# Nanobody substitutions against a Mesorhizobium PDZ domain-containing protein

The target was a PDZ domain-containing protein from an unclassified Mesorhizobium.

Target sequence: MELMVQLAEANTVSMRLIKGEGLLAGVVLTDISPDSAAYGRTDGAEIASVDPESNAAAAGLSAGDFIVSVDQHPVHSATQVAQSARRSDRLLLLGIFHGGGMQYVVVR

Starting nanobody (VHH), numbered sequentially along the chain: QVQLQESGGGLEQPGGSLRLSCATSGVTGRIFSIGWYRQAPGKQRELVATFYHGTIINYADFVEGRFTISRDNAKNTVYLQMNGLRPEDTAVYYCHAVIIDLEELLLINYWGQGTQVTVSS

The two are predicted to dock like this:
Amino acid sequence: MELMVQLAEANTVSMRLIKGEGLLAGVVLTDISPDSAAYGRTDGAEIASVDPESNAAAAGLSAGDFIVSVDQHPVHSATQVAQSARRSDRLLLLGIFHGGGMQYVVVR
Amino acid sequence: QVQLQESGGGLEQPGGSLRLSCATSGVTGRIFSIGWYRQAPGKQRELVATFYHGTIINYADFVEGRFTISRDNAKNTVYLQMNGLRPEDTAVYYCHAVIIDLEELLLINYWGQGTQVTVSS
Repeated sequence: MELMVQLAEANTVSMRLIKGEGLLAGVVLTDISPDSAAYGRTDGAEIASVDPESNAAAAGLSAGDFIVSVDQHPVHSATQVAQSARRSDRLLLLGIFHGGGMQYVVVR
Repeated sequence: QVQLQESGGGLEQPGGSLRLSCATSGVTGRIFSIGWYRQAPGKQRELVATFYHGTIINYADFVEGRFTISRDNAKNTVYLQMNGLRPEDTAVYYCHAVIIDLEELLLINYWGQGTQVTVSS
């Protein structure tokens, strides 16, 4: 039998995005994607999108950056980043994994 | 509706070459990542090469410089040039795209149907 009918193109698992609030307004966060070279190597959250008019963009955050700490406390998920950021209303000190190196970024 | 259509698979000799193509259509959001995975019989699907956040390229270690991912945005097509083929490259190769939907706050995965690559032993 040579007739093969492929009956489906499948959407597979969606990952939820989390909007940043307060000092992270304009940042959209996700857990680290399996497509990333950082998957399994870096713990934290990935920046999926940054509004170019936001304070986060002005501070130098960009899509593809990984947030690994908030106010010097390690974070392990997008939810934790969002929750930790709510504790501060004047500035955030973010530990960022960027281009293979660790750096700190202040968002005001 | 996002659709991914692979082509270019086939039979090759060790050391040979193939070029895989993935034509995309129906994309209305931003592409978060796009590239290629493969699955050999009895093995888990594994990443081969991706474009990530537009310009970042990620290759699996096993590629060892033999494969090159590229794209033609005017044709909405992503390519995998496969050189130095080995029997262990035998697998179904899948185009994979992740689309960001900022209104629904989702990353949505799409898979093509796959194209068979077979390298004789």

All structures and binding outcomes are computer predictions, based on a model's scoring of the interface rather than on measurement.

## 1. L102→S + Y110→F

These two CDR3 substitutions were predicted to be damaging relative to the starting nanobody, which remained the baseline (the best design so far). Binder L102 had packed against target V28, and binder Y110 against target N11. The new design could not be placed on the target with confidence, so the cause was unclear.

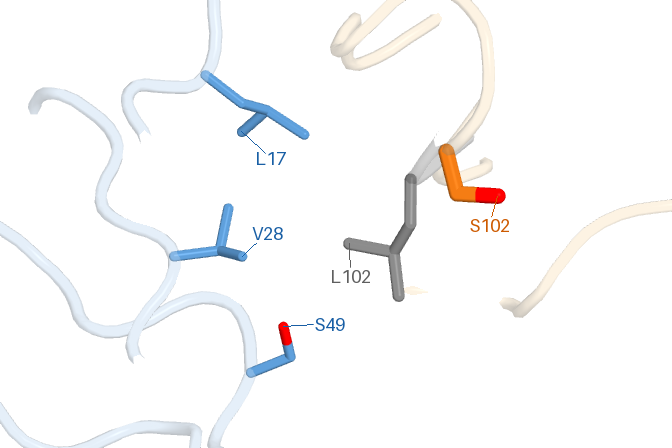
L102→S near target L17, V28 and S49, with the old side chain in gray, the new one in orange and target residues in blue. Each close-up shows one of several predicted models, with close polar atoms joined by dashes; the discussion ignores those that don't recur across predictions.

## 2. F32→P

Predicted binding was much weaker with proline at this CDR1 position. The original phenylalanine had rested against target A48, and the variant gave no reliable model of the complex. Proline removes the aromatic ring and restricts the backbone, either of which could have been responsible.

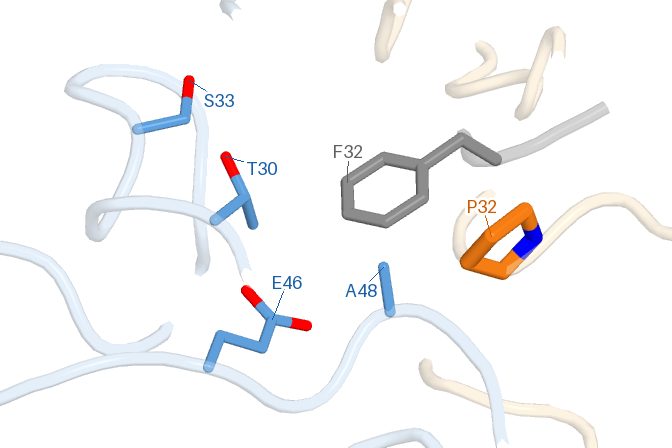
F32→P near target T30, S33, E46 and A48.

## 3. L105→N

The predicted effect of this CDR3 substitution was negative. Binder L105 had formed a backbone-to-backbone hydrogen bond with target L17 and packed against target L17 and K19. With asparagine, the binding mode was uncertain. A polar amide was probably a poor match for the nonpolar parts of those side chains.

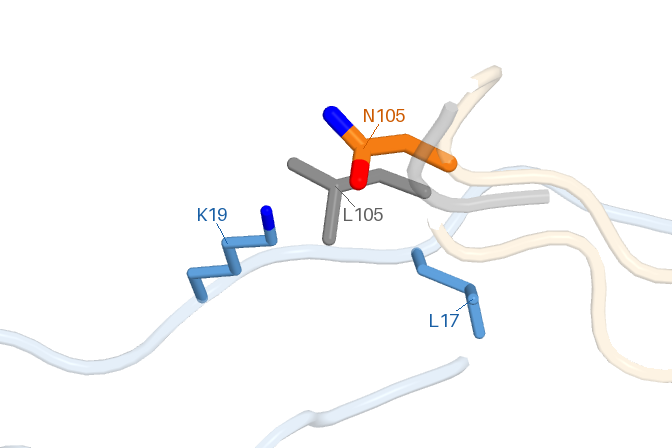
L105→N beside target L17 and K19.

## 4. F32→Y + V98→T

This design was superior by the score and became the baseline. Binder Y32 kept the packing on target A48 and added a hydrogen bond to target E46. In CDR3, V98 had only grazed target D35, and T98 likewise made just marginal contact with target S14 and D35.

Elsewhere, framework R45 gained a salt bridge to target E9 and binder L107 a backbone hydrogen bond to target S14, while binder H53 and N109 lost bonds to the target backbone. The gain could not be assigned to either substitution alone.

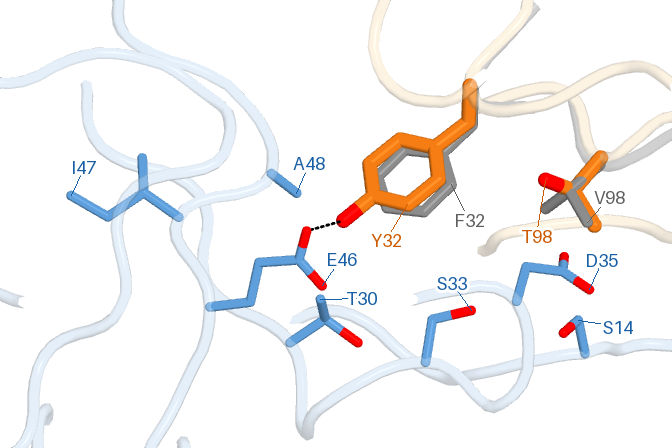
F32→Y + V98→T near target S14, D35, E46 and A48.

## 5. L105→S

Serine was predicted to be very harmful and was not kept. The backbone hydrogen bond and some packing with target L17 survived, but contact with target K19 was lost. New contacts from binder Y32 and L102 did not compensate. Together with the asparagine result, this suggested that position 105 needed a sizeable hydrophobic side chain as well as its backbone bond.

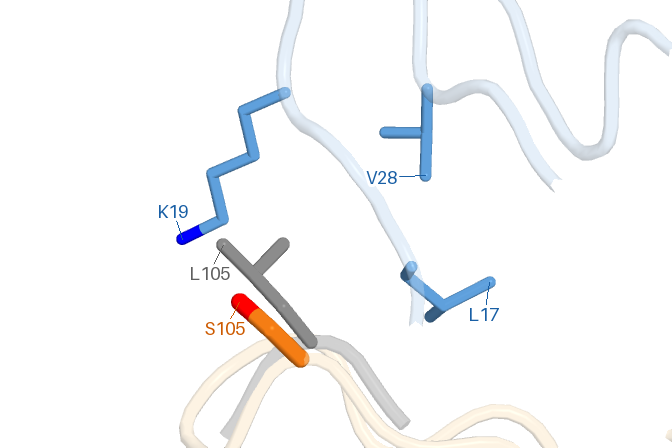
L105→S near target L17, K19 and V28.

## 6. Y32→F + Y52→R

Predicted binding was stronger, and this design became the baseline, with T98 retained. The restored F32 gave up the hydrogen bond to target E46 but packed against target T30, E46 and A48. In CDR2, Y52 had packed on target D35 and S36 and hydrogen-bonded to E46. R52 kept that packing, hydrogen-bonded to target S33 and formed salt bridges with both D35 and E46.

A positive charge plausibly suited these two acids, although its effect was not separated from the reversion. Binder R30 and Y37 each lost a hydrogen bond to the target.

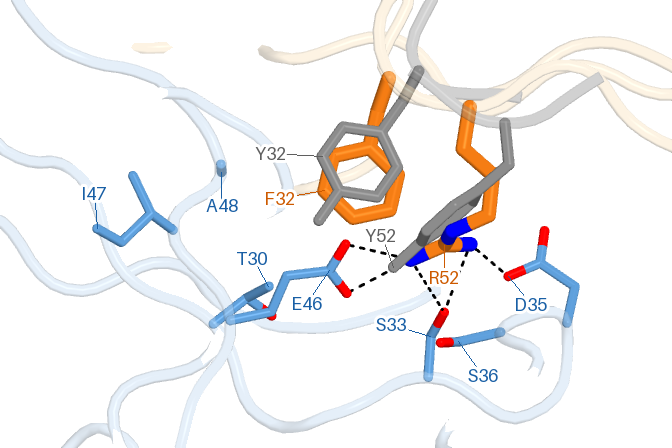
Y32→F + Y52→R among target T30, S33, D35, E46 and A48.

## 7. L107→V + Y110→Q

This CDR3 pair was inferior by the score. Binder V107 still packed on target M15 and L17, but lacked the backbone hydrogen bonds that L107 had made with target S14 and M15. Neither residue at position 110 touched the target consistently. The nanobody shifted, and binder L105 also lost its backbone bond to target L17. Disrupted pairing with the target strand was a likely cause.

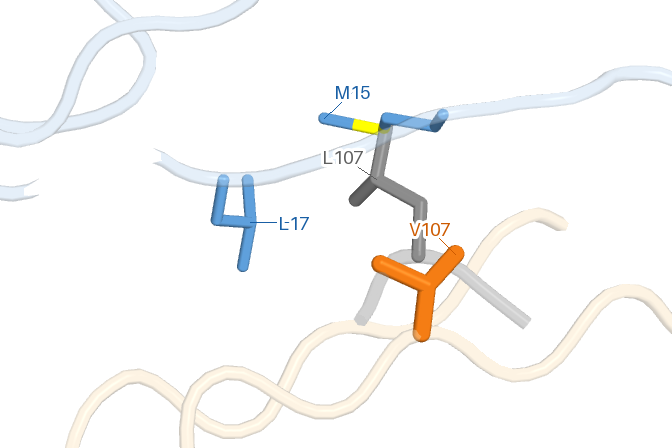
L107→V beside target M15 and L17, with the old binder laid onto the new pose.

## 8. F32→Q + H53→S

The predicted effect was strongly negative. Binder Q32 only brushed target T30, E46 and A48, where phenylalanine had packed. In CDR2, H53 had hydrogen-bonded to target E46 and packed on target A48, A63 and G64. S53 kept the A63 contact and bonded to the G64 backbone, but no longer engaged E46 or A48. Removing both rings probably left this surface poorly covered.

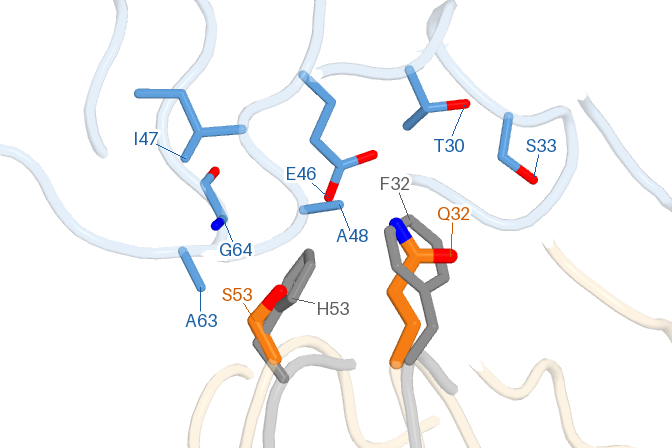
F32→Q + H53→S near target T30, E46, A48, A63 and G64.

## 9. I100→L

This CDR3 substitution was predicted to be tolerated, without displacing the baseline. Binder I100 had packed on target A48, whereas L100 packed on target L17. The two isomers apparently traded one hydrophobic contact for another of similar value.

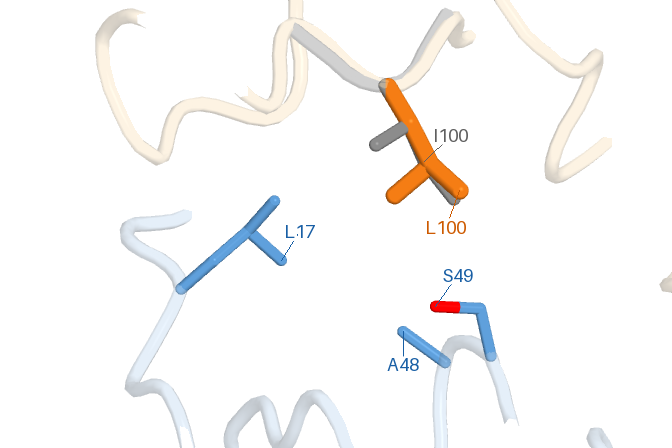
I100→L near target L17, A48 and S49.

## 10. R30→D + S33→A

Predicted binding was weaker after these CDR1 substitutions. Binder R30 had only skimmed target S49, and D30 made no persistent contact. Binder S33 had hydrogen-bonded to target D35, which the alanine side chain cannot do. That lost bond offered the most direct explanation, although adding negative charge against a target with an acidic patch may also have mattered.

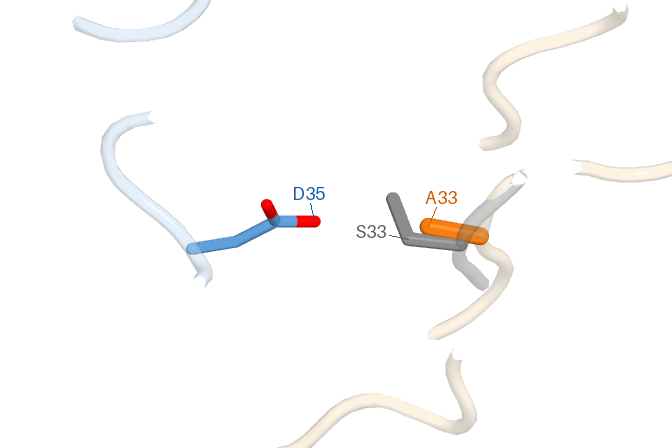
Binder S33→A beside target D35.

## 11. L105→R + L107→A

The combination was predicted to be severely damaging. Binder R105 kept the backbone bond to target L17, but lost leucine's packing and placed a positive charge near target K19. Binder A107 retained its contacts with target M15, while losing the packing on L17 and the backbone bond to S14. Charge repulsion and the loss of both leucines from target L17 probably contributed.

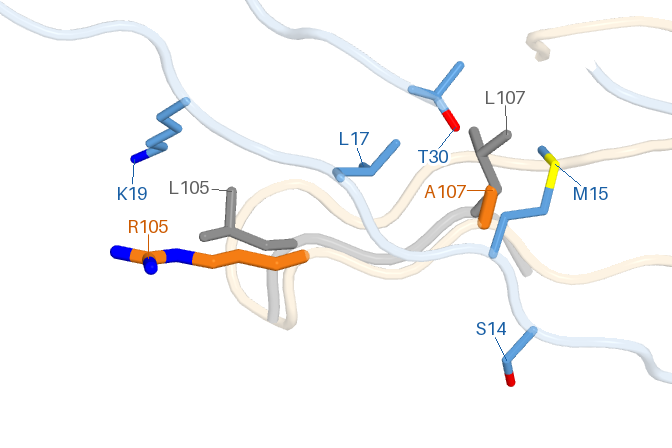
L105→R + L107→A near target S14, M15, L17 and K19.

## 12. L107→Y

Tyrosine was markedly inferior by the score. It still packed on target M15 and L17 and added a hydrogen bond to target S33, but the backbone bonds to target S14 and M15 disappeared. Binder I100 and L106 also lost packing. The bulky ring probably kept CDR3 from lying properly along the target strand, a cost the new bond did not offset.

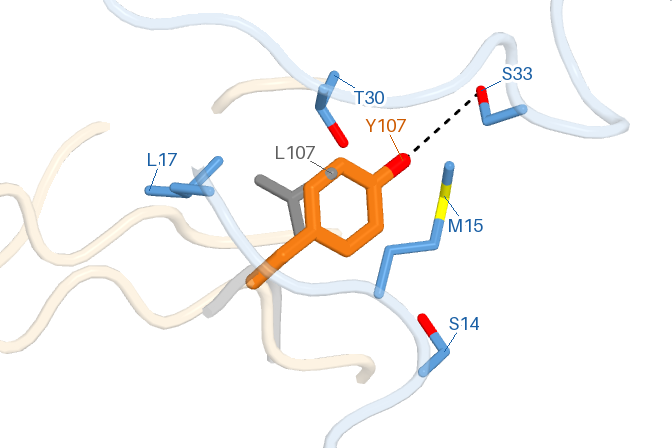
L107→Y near target S14, M15, L17 and S33.

## 13. R52→F + L102→Y

This pair was predicted to be harmless but no better, so the baseline stayed. Binder F52 packed on target D35 and S36 without arginine's salt bridges or its hydrogen bond to target S33. Binder Y102 kept the packing on target V28 and added a hydrogen bond to target S49, and framework Y37 regained its bond to target D35. Either the gains balanced the losses or the salt bridges contributed less than they seemed to.

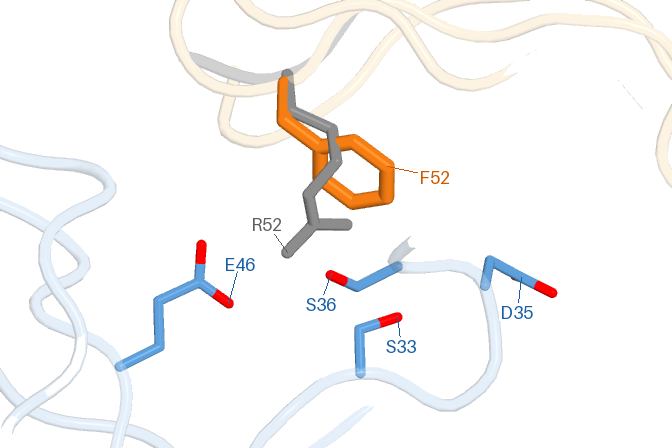
R52→F near target S33, D35, S36 and E46.

## 14. N58→I + L106→M

The predicted effect was negative. In CDR2, N58 had hydrogen-bonded to the backbone of target D35 and packed on target A37, whereas I58 packed only on target Y39. In CDR3, L106 had packed on target V13 and R16, whereas M106 lay against S14, M15 and R16. Binder L107 and N109 lost backbone pairing with the target, though each gained another contact. Both the missing amide and the altered pairing were plausible causes.

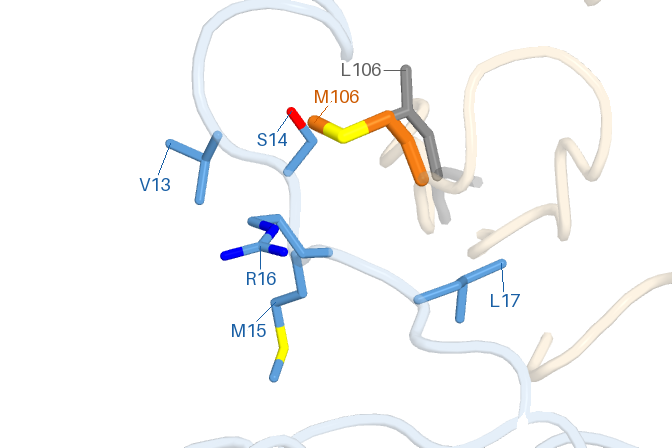
L106→M along target V13, S14, M15 and R16.

## 15. H53→R + D101→N

Predicted binding was far weaker. Binder R53 packed only on target A63, losing histidine's hydrogen bond to target E46 and its packing on A48 and G64. Despite its charge, it formed no salt bridge with E46. CDR3 position 101 made only glancing contact with target L17 before and after. A new salt bridge from binder D61 to target R41 did not compensate. The contacts pointed to a better fit for histidine, though a role for D101 could not be excluded.

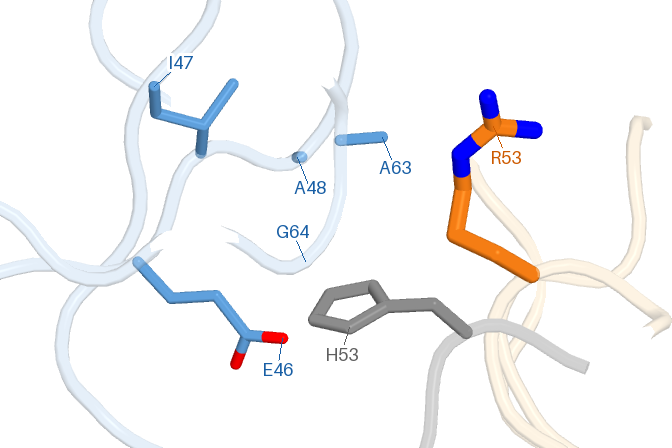
H53→R near target E46, A48, A63 and G64.

## 16. R52→Y + D101→F

This design was predicted to be very harmful to binding. Binder Y52 packed on target S33, D35, S36 and E46 and hydrogen-bonded to E46, but the salt bridges were gone. F101 lost even the slight contact D101 had with target L17, and binder F32 and I100 lost some packing.

The contacts did not fully explain the drop, since an uncharged ring at 52 had been tolerated in design 13. D101 may have supported the shape of CDR3, but it was never substituted alone.

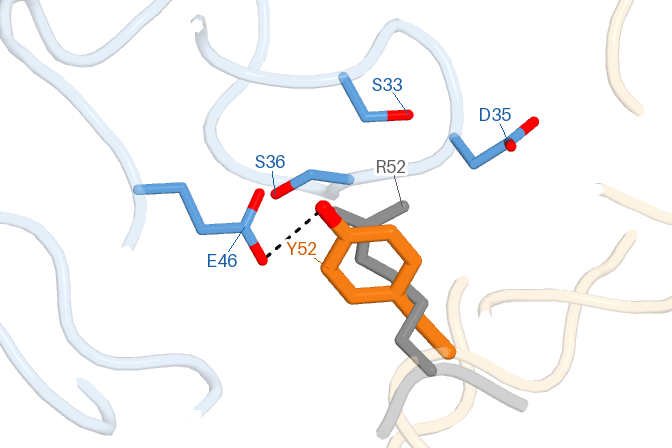
R52→Y near target S33, D35, S36 and E46.

## 17. H96→Y

This substitution at the base of CDR3 was predicted to be advantageous and was carried into the baseline. Binder H96 had made no stable target contact, whereas Y96 packed against target D35 and hydrogen-bonded to it. The longer side chain apparently brought a hydroxyl within reach of the acid. Binder F32 and L107 gained packing on target S33 and T30, respectively, while binder R52 lost its bond to target S33.

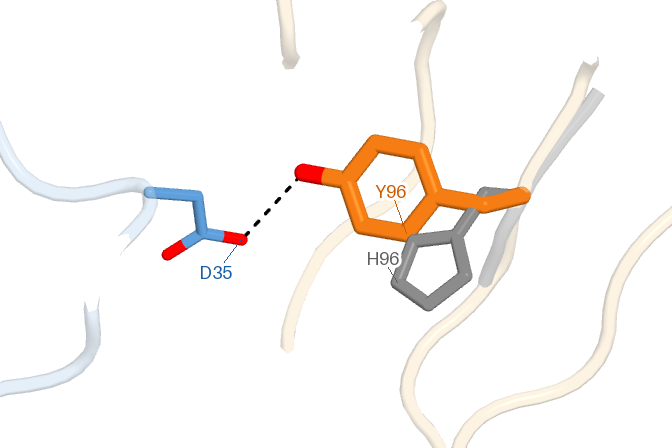
H96→Y beside target D35.

## 18. L102→F + L105→F

Predicted binding was essentially unchanged, and the leucines were retained. Position 102 moved its packing from target V28 to S49. Binder F105 preserved the backbone bond to target L17 and the packing on L17 and K19, and also reached V28. The rings appeared to redistribute the contacts without net benefit.

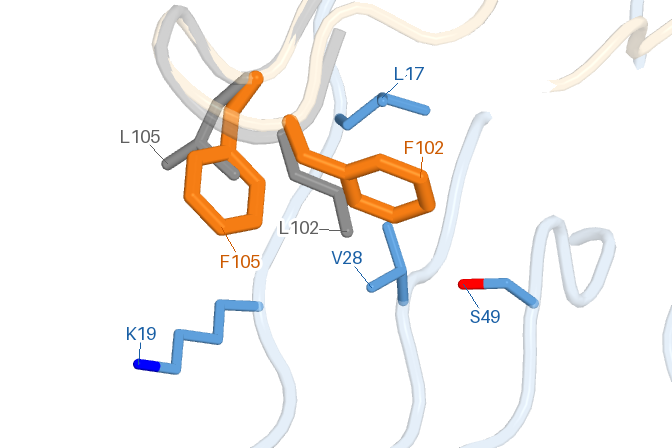
L102→F + L105→F near target L17, K19, V28 and S49.

## 19. L105→Y

The predicted effect was neutral, leaving the baseline in place. Like leucine, binder Y105 formed the backbone bond with target L17 and packed against target L17 and K19. A large nonpolar surface seemed sufficient here, whether aliphatic or aromatic.

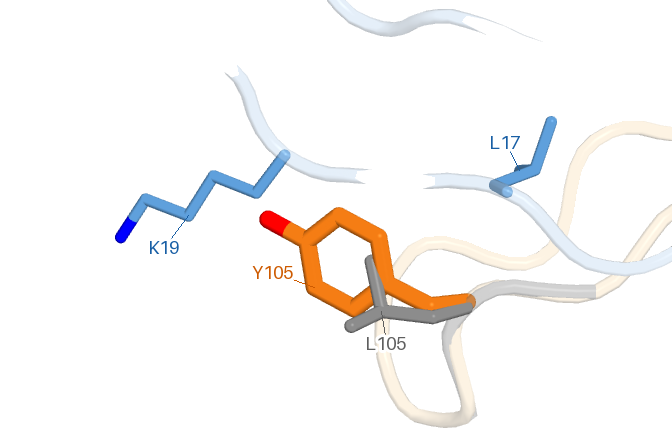
L105→Y beside target L17 and K19.

## Final design

The best design was design 17, which carried Y52→R + H96→Y + V98→T, with F32 restored. Its interface was modelled with confidence, and its predicted binding was far stronger than that of the starting nanobody.

Final sequence: QVQLQESGGGLEQPGGSLRLSCATSGVTGRIFSIGWYRQAPGKQRELVATFRHGTIINYADFVEGRFTISRDNAKNTVYLQMNGLRPEDTAVYYCYATIIDLEELLLINYWGQGTQVTVSS

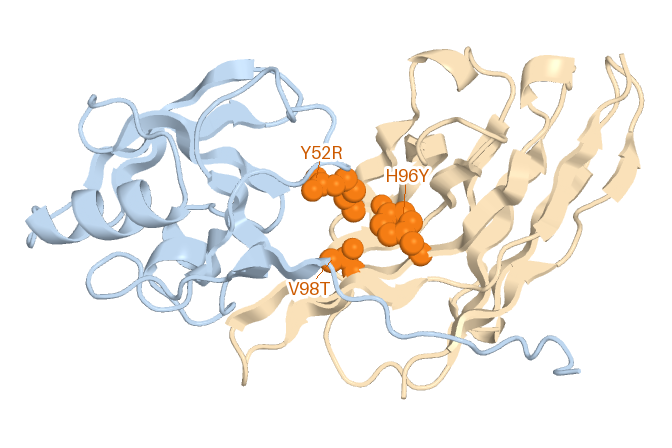
The whole final complex, with the target in pale blue, the binder in pale orange and side chains that differ from the start as orange spheres.

## What the predictions favored

The predictions favored a CDR3 that paired through its backbone with target M15 and L17 and covered them with hydrophobic side chains. Leucine was best at binder 107, where tyrosine and designs containing valine or alanine fared worse. Binder 105 accepted leucine, phenylalanine or tyrosine. Small polar residues there were disfavored, as was the design placing arginine near target K19. Binder 100 accepted isoleucine or leucine, and 102 tolerated aromatic rings in paired substitutions.

Around target D35, the predictions favored hydrogen-bond donors at binder S33, N58 and Y96, with only Y96 tested alone. R52 bridged target D35 and E46 in the best design, although it was not shown to be essential. Near target E46 and A48, the preferred residues were an aromatic at binder 32 and histidine at 53. The changes to avoid were those that removed these rings, stripped donors from target D35 or disturbed the CDR3 backbone pairing. Replacing binder D101 also warranted caution, as both designs that did so had much weaker predicted binding.